# A nanobody against a haloacid dehalogenase-like hydrolase

The target is a sequence from a Bacilli hydrolase of the haloacid dehalogenase-like family, possibly just one domain. Its site combines helical surface with neighbouring loops and offers both hydrophobic and charged side chains.

Target sequence: MTYKNIVFELDGTLYDHQLPFKRSVEKCFPTLDIQQIDNIYKRFRYWSDVAFPKYTKKFISIEQLRIFRCQKTIEEFGIDSISRTEALDFQADYE

Starting nanobody: QVQLVESGGGSVQAGGSLRLSCAASGTIFNTNALGWFRQAPGKEREGVAALKVIEDDTYYADSVKGRFTVSLDNAKNTVYLQMNSLKPEDTALYYCAADVRWSRRPLLRESYDYWGQGTQVTVSA

In silico complex, binder last:
């Protein structure tokens, strides 16, 4: 058997690459329920994957992908609407 | 800036079909949605159909559901409106529009920033 990646949940804490995401969500969207951060991150990745095929075919820009995934994700978790500017500000902070 | 050019309008008898095209150019790659609107004489401009460009979700006014279909050709940056079973009430100037503000309501006129000059559709009884 090839070395299997045994992923153990360590007391339910977030992995390192989610921490910048959590910080940016807390800063940019403080009305969201931060206890849902794992679910918010899963949806953020899902919407990235929805847009990815059109991005790789150059039908959409990276900016469209970034606005889209942010807007779709945040709207699922209780913010009625965010602007293009709010989505781009989140992306800039997250990076 | 986005430039939008509509074509395909004309005169047709009730029950007939037309396909409108809207060629988009410029900085369309910031676009959230492309929409079709219409304005009959003496009426307000109203949303007819719209398409979200990333997820391909479509939206229709109740008056056209089942008769009109909006679609996008990504390679040509061209949005289409296939209009079937046309009625005299569909007579109007049809406009293409682009939403670059990423608004939520794709059939509302105020969601759109760029507009074409329109193409006339006339449906005879």

Every structure and effect described here comes from computation, and none is measured. Numbering runs sequentially along each chain, without an antibody scheme. All changes are in the binder, and each mutant is built on and compared with the running best.

## The binder loops and the target helices

Should the W102F/R104K mutant bind worse than the starting design? No, it is predicted to bind better, and it becomes the running best. In CDR3, the smaller F102 keeps tryptophan's packing against target Q64, I67 and Q71 and its backbone hydrogen bond to Q71, though not its reach to F68 and R84. K104 still hydrogen-bonds to the backbone of target D80 but lacks arginine's salt bridge there. These losses do not explain the gain, and neither change can be credited alone.

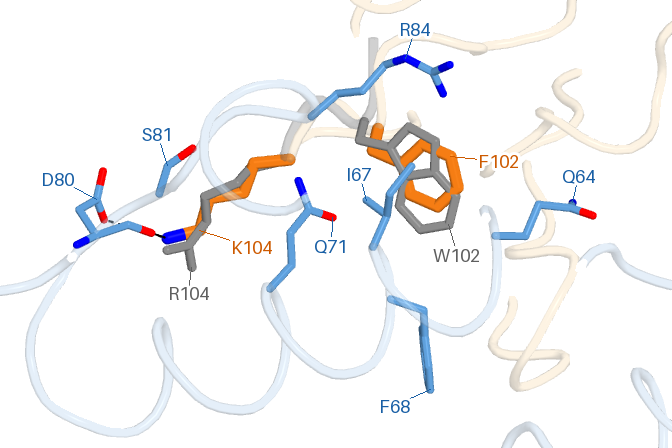
W102F/R104K beside target Q64, I67, F68, Q71 and D80, with old side chains gray, new ones orange and target residues blue. Only one of the repeated predictions is pictured each time, with dashes for its possible hydrogen bonds; the description keeps to bonds found in a majority of the models.

Can T31G/I54L out-bind the running best? No, it is predicted to fall short. G31 in CDR1 keeps the backbone hydrogen bond to target Q64, and L54 in CDR2 meets the same target residues as isoleucine: A51, I60, Q64 and F68. Binder F29, however, loses its hold on target F59 and its backbone bond to S61. A floppier glycine or leucine's different branching could be responsible.

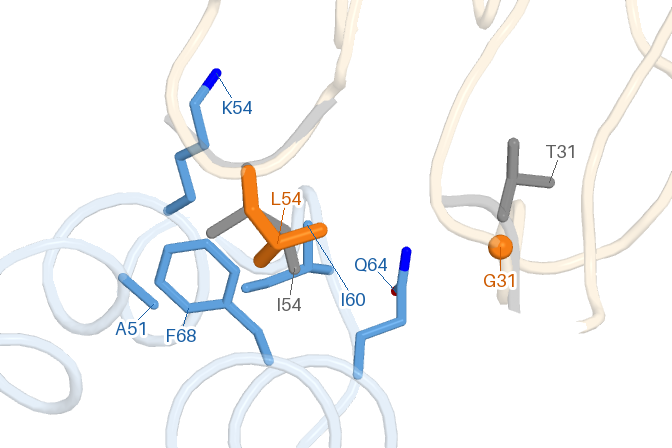
T31G/I54L with target A51, I60, Q64 and F68.

Would ordering F29D/F102Y give me a better binder? No, a worse one is expected. In CDR1, aspartate keeps the backbone bonds to target S61 and Q64 but gives up the ring's packing against F59 and I60. Y102 loses contact with target Q64 and the backbone bond to Q71. Either loss could matter.

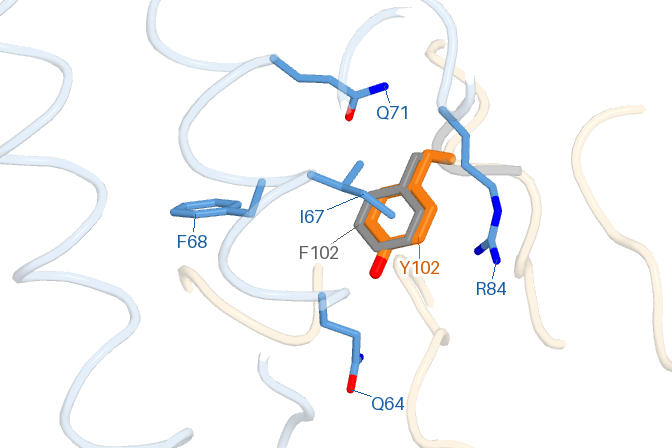
The F102Y change with target Q64, I67, F68 and Q71.

## CDR2 and the surface around target F68

Does I54P favour binding or disfavour it? The prediction strongly disfavours it, and no reliable bound arrangement emerges. Binder I54 normally nestles among target A51, I60, Q64 and F68. Proline has less reach and constrains the backbone, so it plausibly both underfills that patch and distorts the loop.

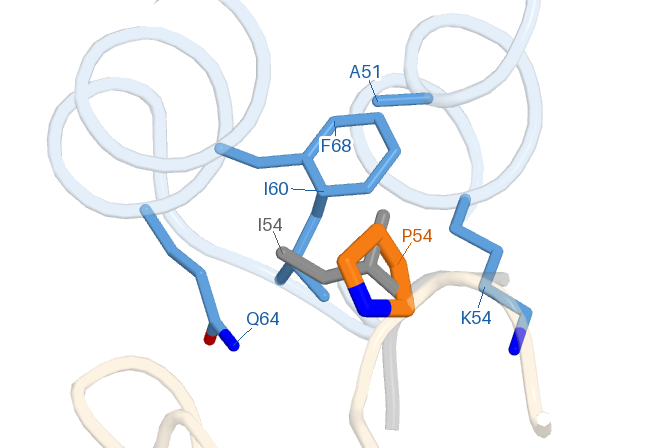
I54P with target A51, I60, Q64 and F68.

Is V53L/R101Q predicted to bind more strongly? No, it appears comparable, and the running best stays. Binder position 53 hydrogen-bonds to target K54 through its backbone, which leucine does just as valine does. In CDR3, R101 only grazes target R84, and glutamine remains similarly peripheral.

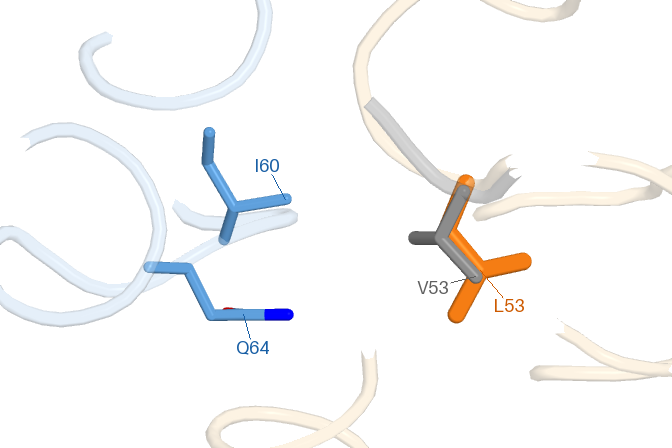
The V53L change with target I60 and Q64.

Does D56Y make the association less stable? Yes, much less stable in the prediction. Binder D56 forms a salt bridge with target K54. Tyrosine still touches and hydrogen-bonds to that lysine but offers no opposite charge, and binder V53 loses its backbone bond to it too. A neutral hydrogen bond seems a poor substitute for the ion pair.

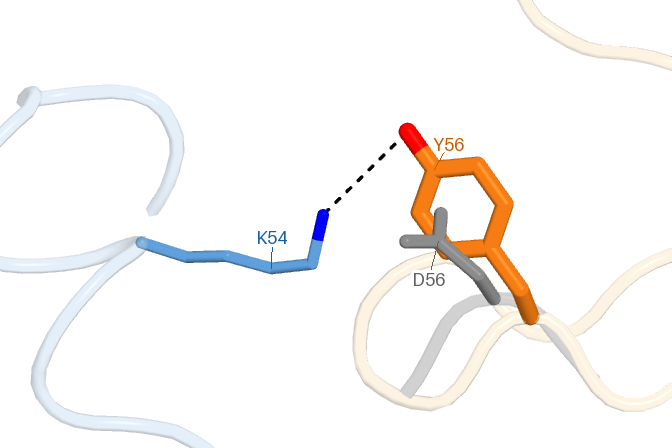
D56Y with target K54.

Should I54K/E55W bind worse than the running best? Yes, far worse by prediction, with no trustworthy placement on the target. The first change puts a charge where isoleucine meets a largely hydrophobic patch. The second removes the glutamate that lies against target F68 and pairs with K72. Both are plausible liabilities, and this mutant cannot separate them.

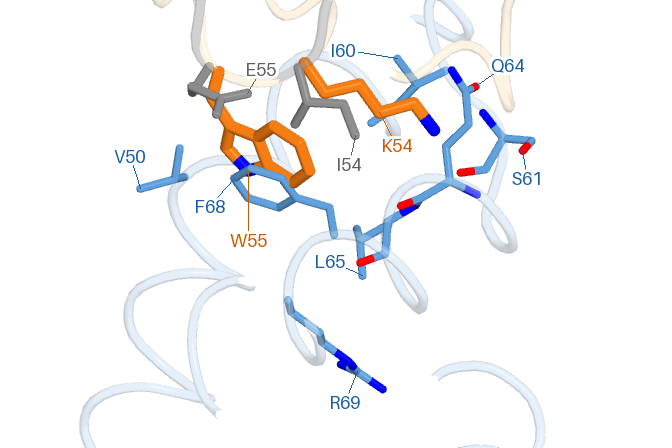
I54K/E55W laid onto the earlier design's pose, with target I60, Q64, L65, F68 and R69.

## CDR1 and the target loop from K58 to S61

Can N30T out-bind the running best? Yes, it is predicted to, and it is carried forward. Asparagine only brushes target S61, E63, Q64 and R84, and threonine just skims Q64. Binder F29 even loses its backbone bond to target Q64. The contacts do not explain the gain, though a branched residue might help shape the loop.

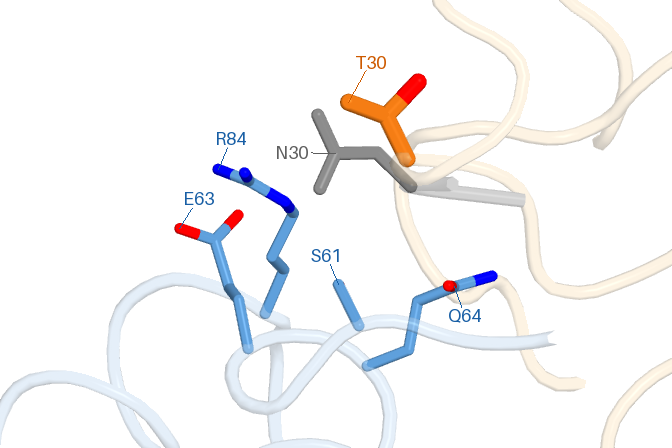
N30T with target S61, E63, Q64 and R84.

Would ordering F29L/E110Y give me a better binder? No, a much worse one is expected. Leucine still rests against target F59 and I60, and CDR3 position 110 stays clear of any lasting contact as either residue. Framework residue N74 loses its hydrogen bond and packing with target K54, but the contacts hardly account for so large a drop.

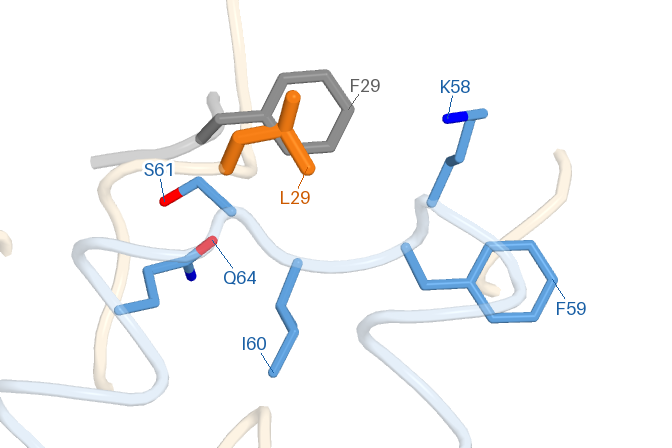
The F29L change with target K58, F59, I60 and S61.

Does F29Y favour binding or disfavour it? Neither, the prediction suggests, so phenylalanine stays. Tyrosine reproduces the packing against target F59 and I60 and the backbone bond to S61. Its added hydroxyl finds no evident partner.

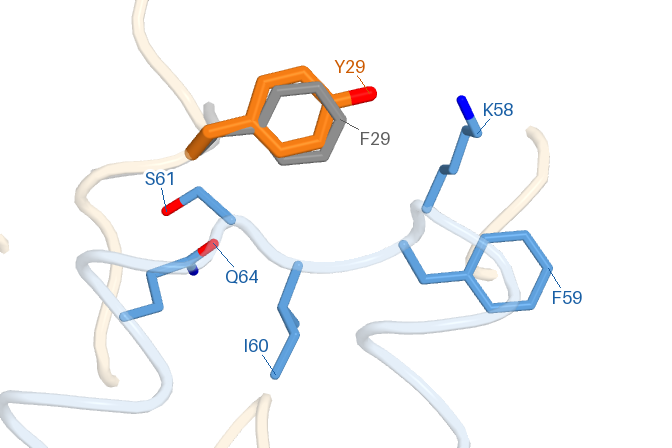
F29Y with target K58, F59, I60 and S61.

Is F29W/D57E predicted to bind more strongly? No, it appears to bind far more weakly. Tryptophan keeps target I60 but loses F59 and the backbone bond to S61. In CDR2, E57 loses aspartate's faint contact with target K72, and binder I54 slips off target Q64. The larger ring may fit poorly, although D57E could share the blame.

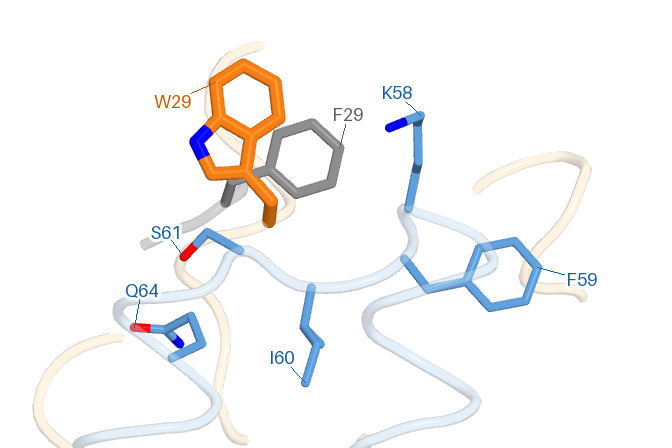
The F29W change with target K58, F59, I60 and S61.

## Both sides of target Q64

Does T31V/F102Y make the association less stable? No, predicted stability is about the same, and the running best stays. Valine, shaped much like threonine, keeps the backbone bond to target Q64. Y102 loses Q64 but holds target I67, Q71 and R84, this time retaining the backbone bond to Q71. Both changes seem tolerable, unless their effects cancel.

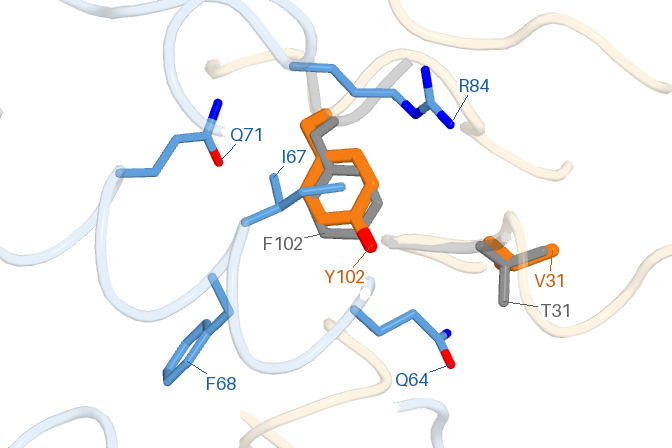
T31V/F102Y with target Q64, I67, F68, Q71 and R84.

Should F102V bind worse than the running best? Yes, it is predicted to bind far worse. Phenylalanine spans target Q64, I67, Q71 and R84, while valine reaches only Q71 and loses the backbone bond there. Binder K52 also ends up near the like-charged target K72. Valine is hydrophobic but probably too short to cover this surface.

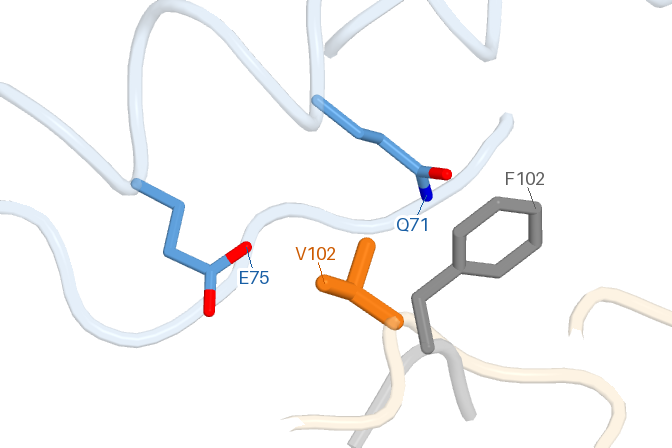
F102V with target Q71 and E75, the old binder laid onto the new pose.

Can F29R out-bind the running best? Yes, the prediction says it can, and it becomes the new running best. Arginine preserves the packing against target F59 and I60 and the backbone bond to S61, while adding hydrogen bonds to the backbone of K58 and F59. Its long chain seems to stand in for the ring while its tip engages the loop. Binder K104, by now salt-bridged to target D80, switches that pairing to E75.

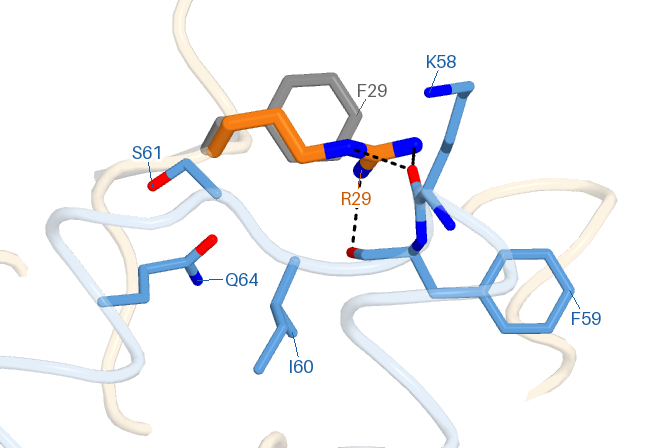
F29R with target K58, F59, I60 and S61.

Would ordering I54T give me a better binder? No, a far worse one is expected. Threonine still meets target A51 and F68 but no longer I60 or Q64, and binder E55 loses its salt bridge to target K72. Branching alone seems insufficient here without isoleucine's hydrophobic bulk.

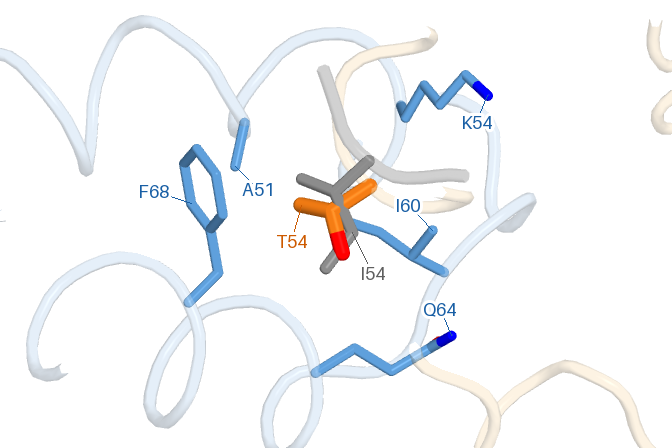
I54T with target A51, I60, Q64 and F68.

## CDR3 and CDR1, from target R84 to F59

Does V100W favour binding or disfavour it? It is predicted to disfavour it strongly. Valine in CDR3 hardly reaches target R84, whereas tryptophan lies against it and adds a backbone hydrogen bond. Yet binder R29 loses its bond to the backbone of target F59. The bulk may shift the binder, so that new contacts come at a cost elsewhere.

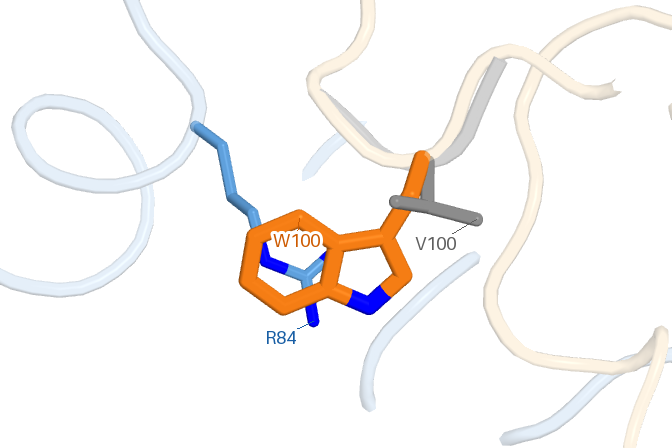
V100W with target R84.

Is F102V predicted to bind more strongly now that R29 is present? No, it again appears far weaker. Valine keeps only target Q71, abandoning Q64, I67 and F68. Binder R29 loses its hydrogen bonds to target F59 and S61, and K104 its salt bridge to E75. The improved CDR1 evidently cannot make up for the missing ring.

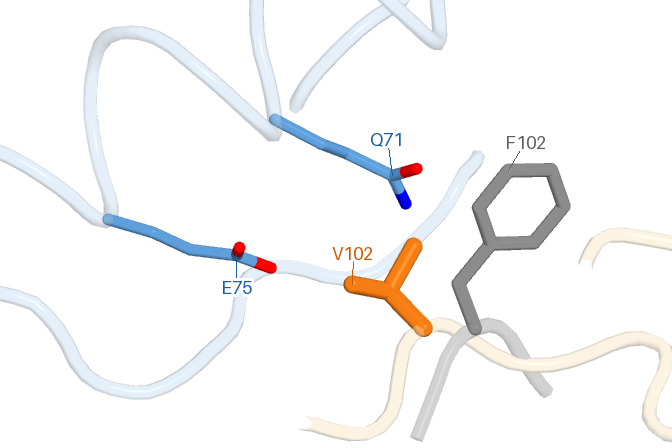
F102V with target Q71 and E75, the old binder laid onto the new pose.

Does T31S make the association less stable? Yes, it is computed to be less stable. Serine keeps the backbone bond to target Q64, but binder R29 loses its packing against target F59 and I60 and its hydrogen bond to F59. Since valine seemed tolerable and the glycine mutant fell short, a branched side chain here may help position CDR1.

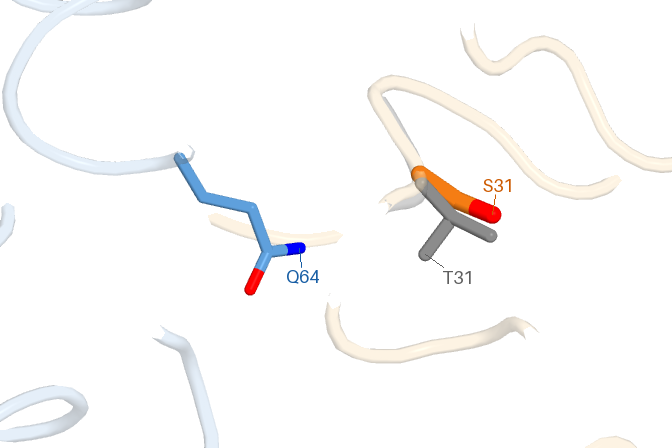
T31S with target Q64.

Should V100T/F102G bind worse than the running best? Yes, far worse by prediction. T100 gains a backbone bond to target R84, but G102 makes no lasting contact, and binder R29 comes away from target F59, I60 and S61. Losing the ring is the likely cause, given F102V, though V100T is not tested alone.

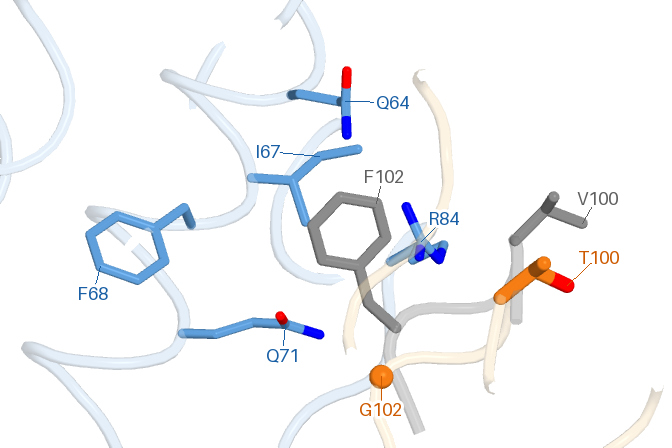
V100T/F102G with target Q64, I67, F68, Q71 and R84.

## The whole interface

The best design overall carries F29R, N30T, W102F and R104K. It is predicted to bind far better than the start, with a confidently modelled interface.

Final nanobody: QVQLVESGGGSVQAGGSLRLSCAASGTIRTTNALGWFRQAPGKEREGVAALKVIEDDTYYADSVKGRFTVSLDNAKNTVYLQMNSLKPEDTALYYCAADVRFSKRPLLRESYDYWGQGTQVTVSA

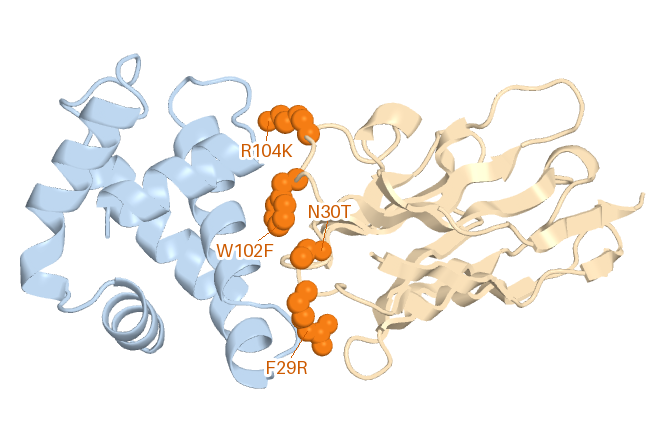
The final complex, with the target pale blue, the binder pale orange and side chains that differ from the start as orange spheres.

What does this target want from a binder? The predictions favour two hydrophobic anchors: isoleucine at binder position 54, among target A51, I60, Q64 and F68, and an aromatic ring at 102, across target Q64, I67, F68 and Q71. Phenylalanine serves well at 102, and tyrosine appears tolerable.

Around these anchors, they favour arginine at binder position 29, which both lies along the target's K58–F59–I60 loop and hydrogen-bonds to its backbone, supported by threonine at 30 and a small branched residue at 31. Charges are paired, with binder D56 against target K54, E55 against K72, and K104 against E75, though only D56 is tested alone.

The predictions argue against proline or polar residues at binder position 54, small residues at 102, serine at 31, tryptophan at 100 and replacing the acid at 56 with tyrosine. A new contact is no reason to keep a change if the rest of the modelled interface loosens to accommodate it.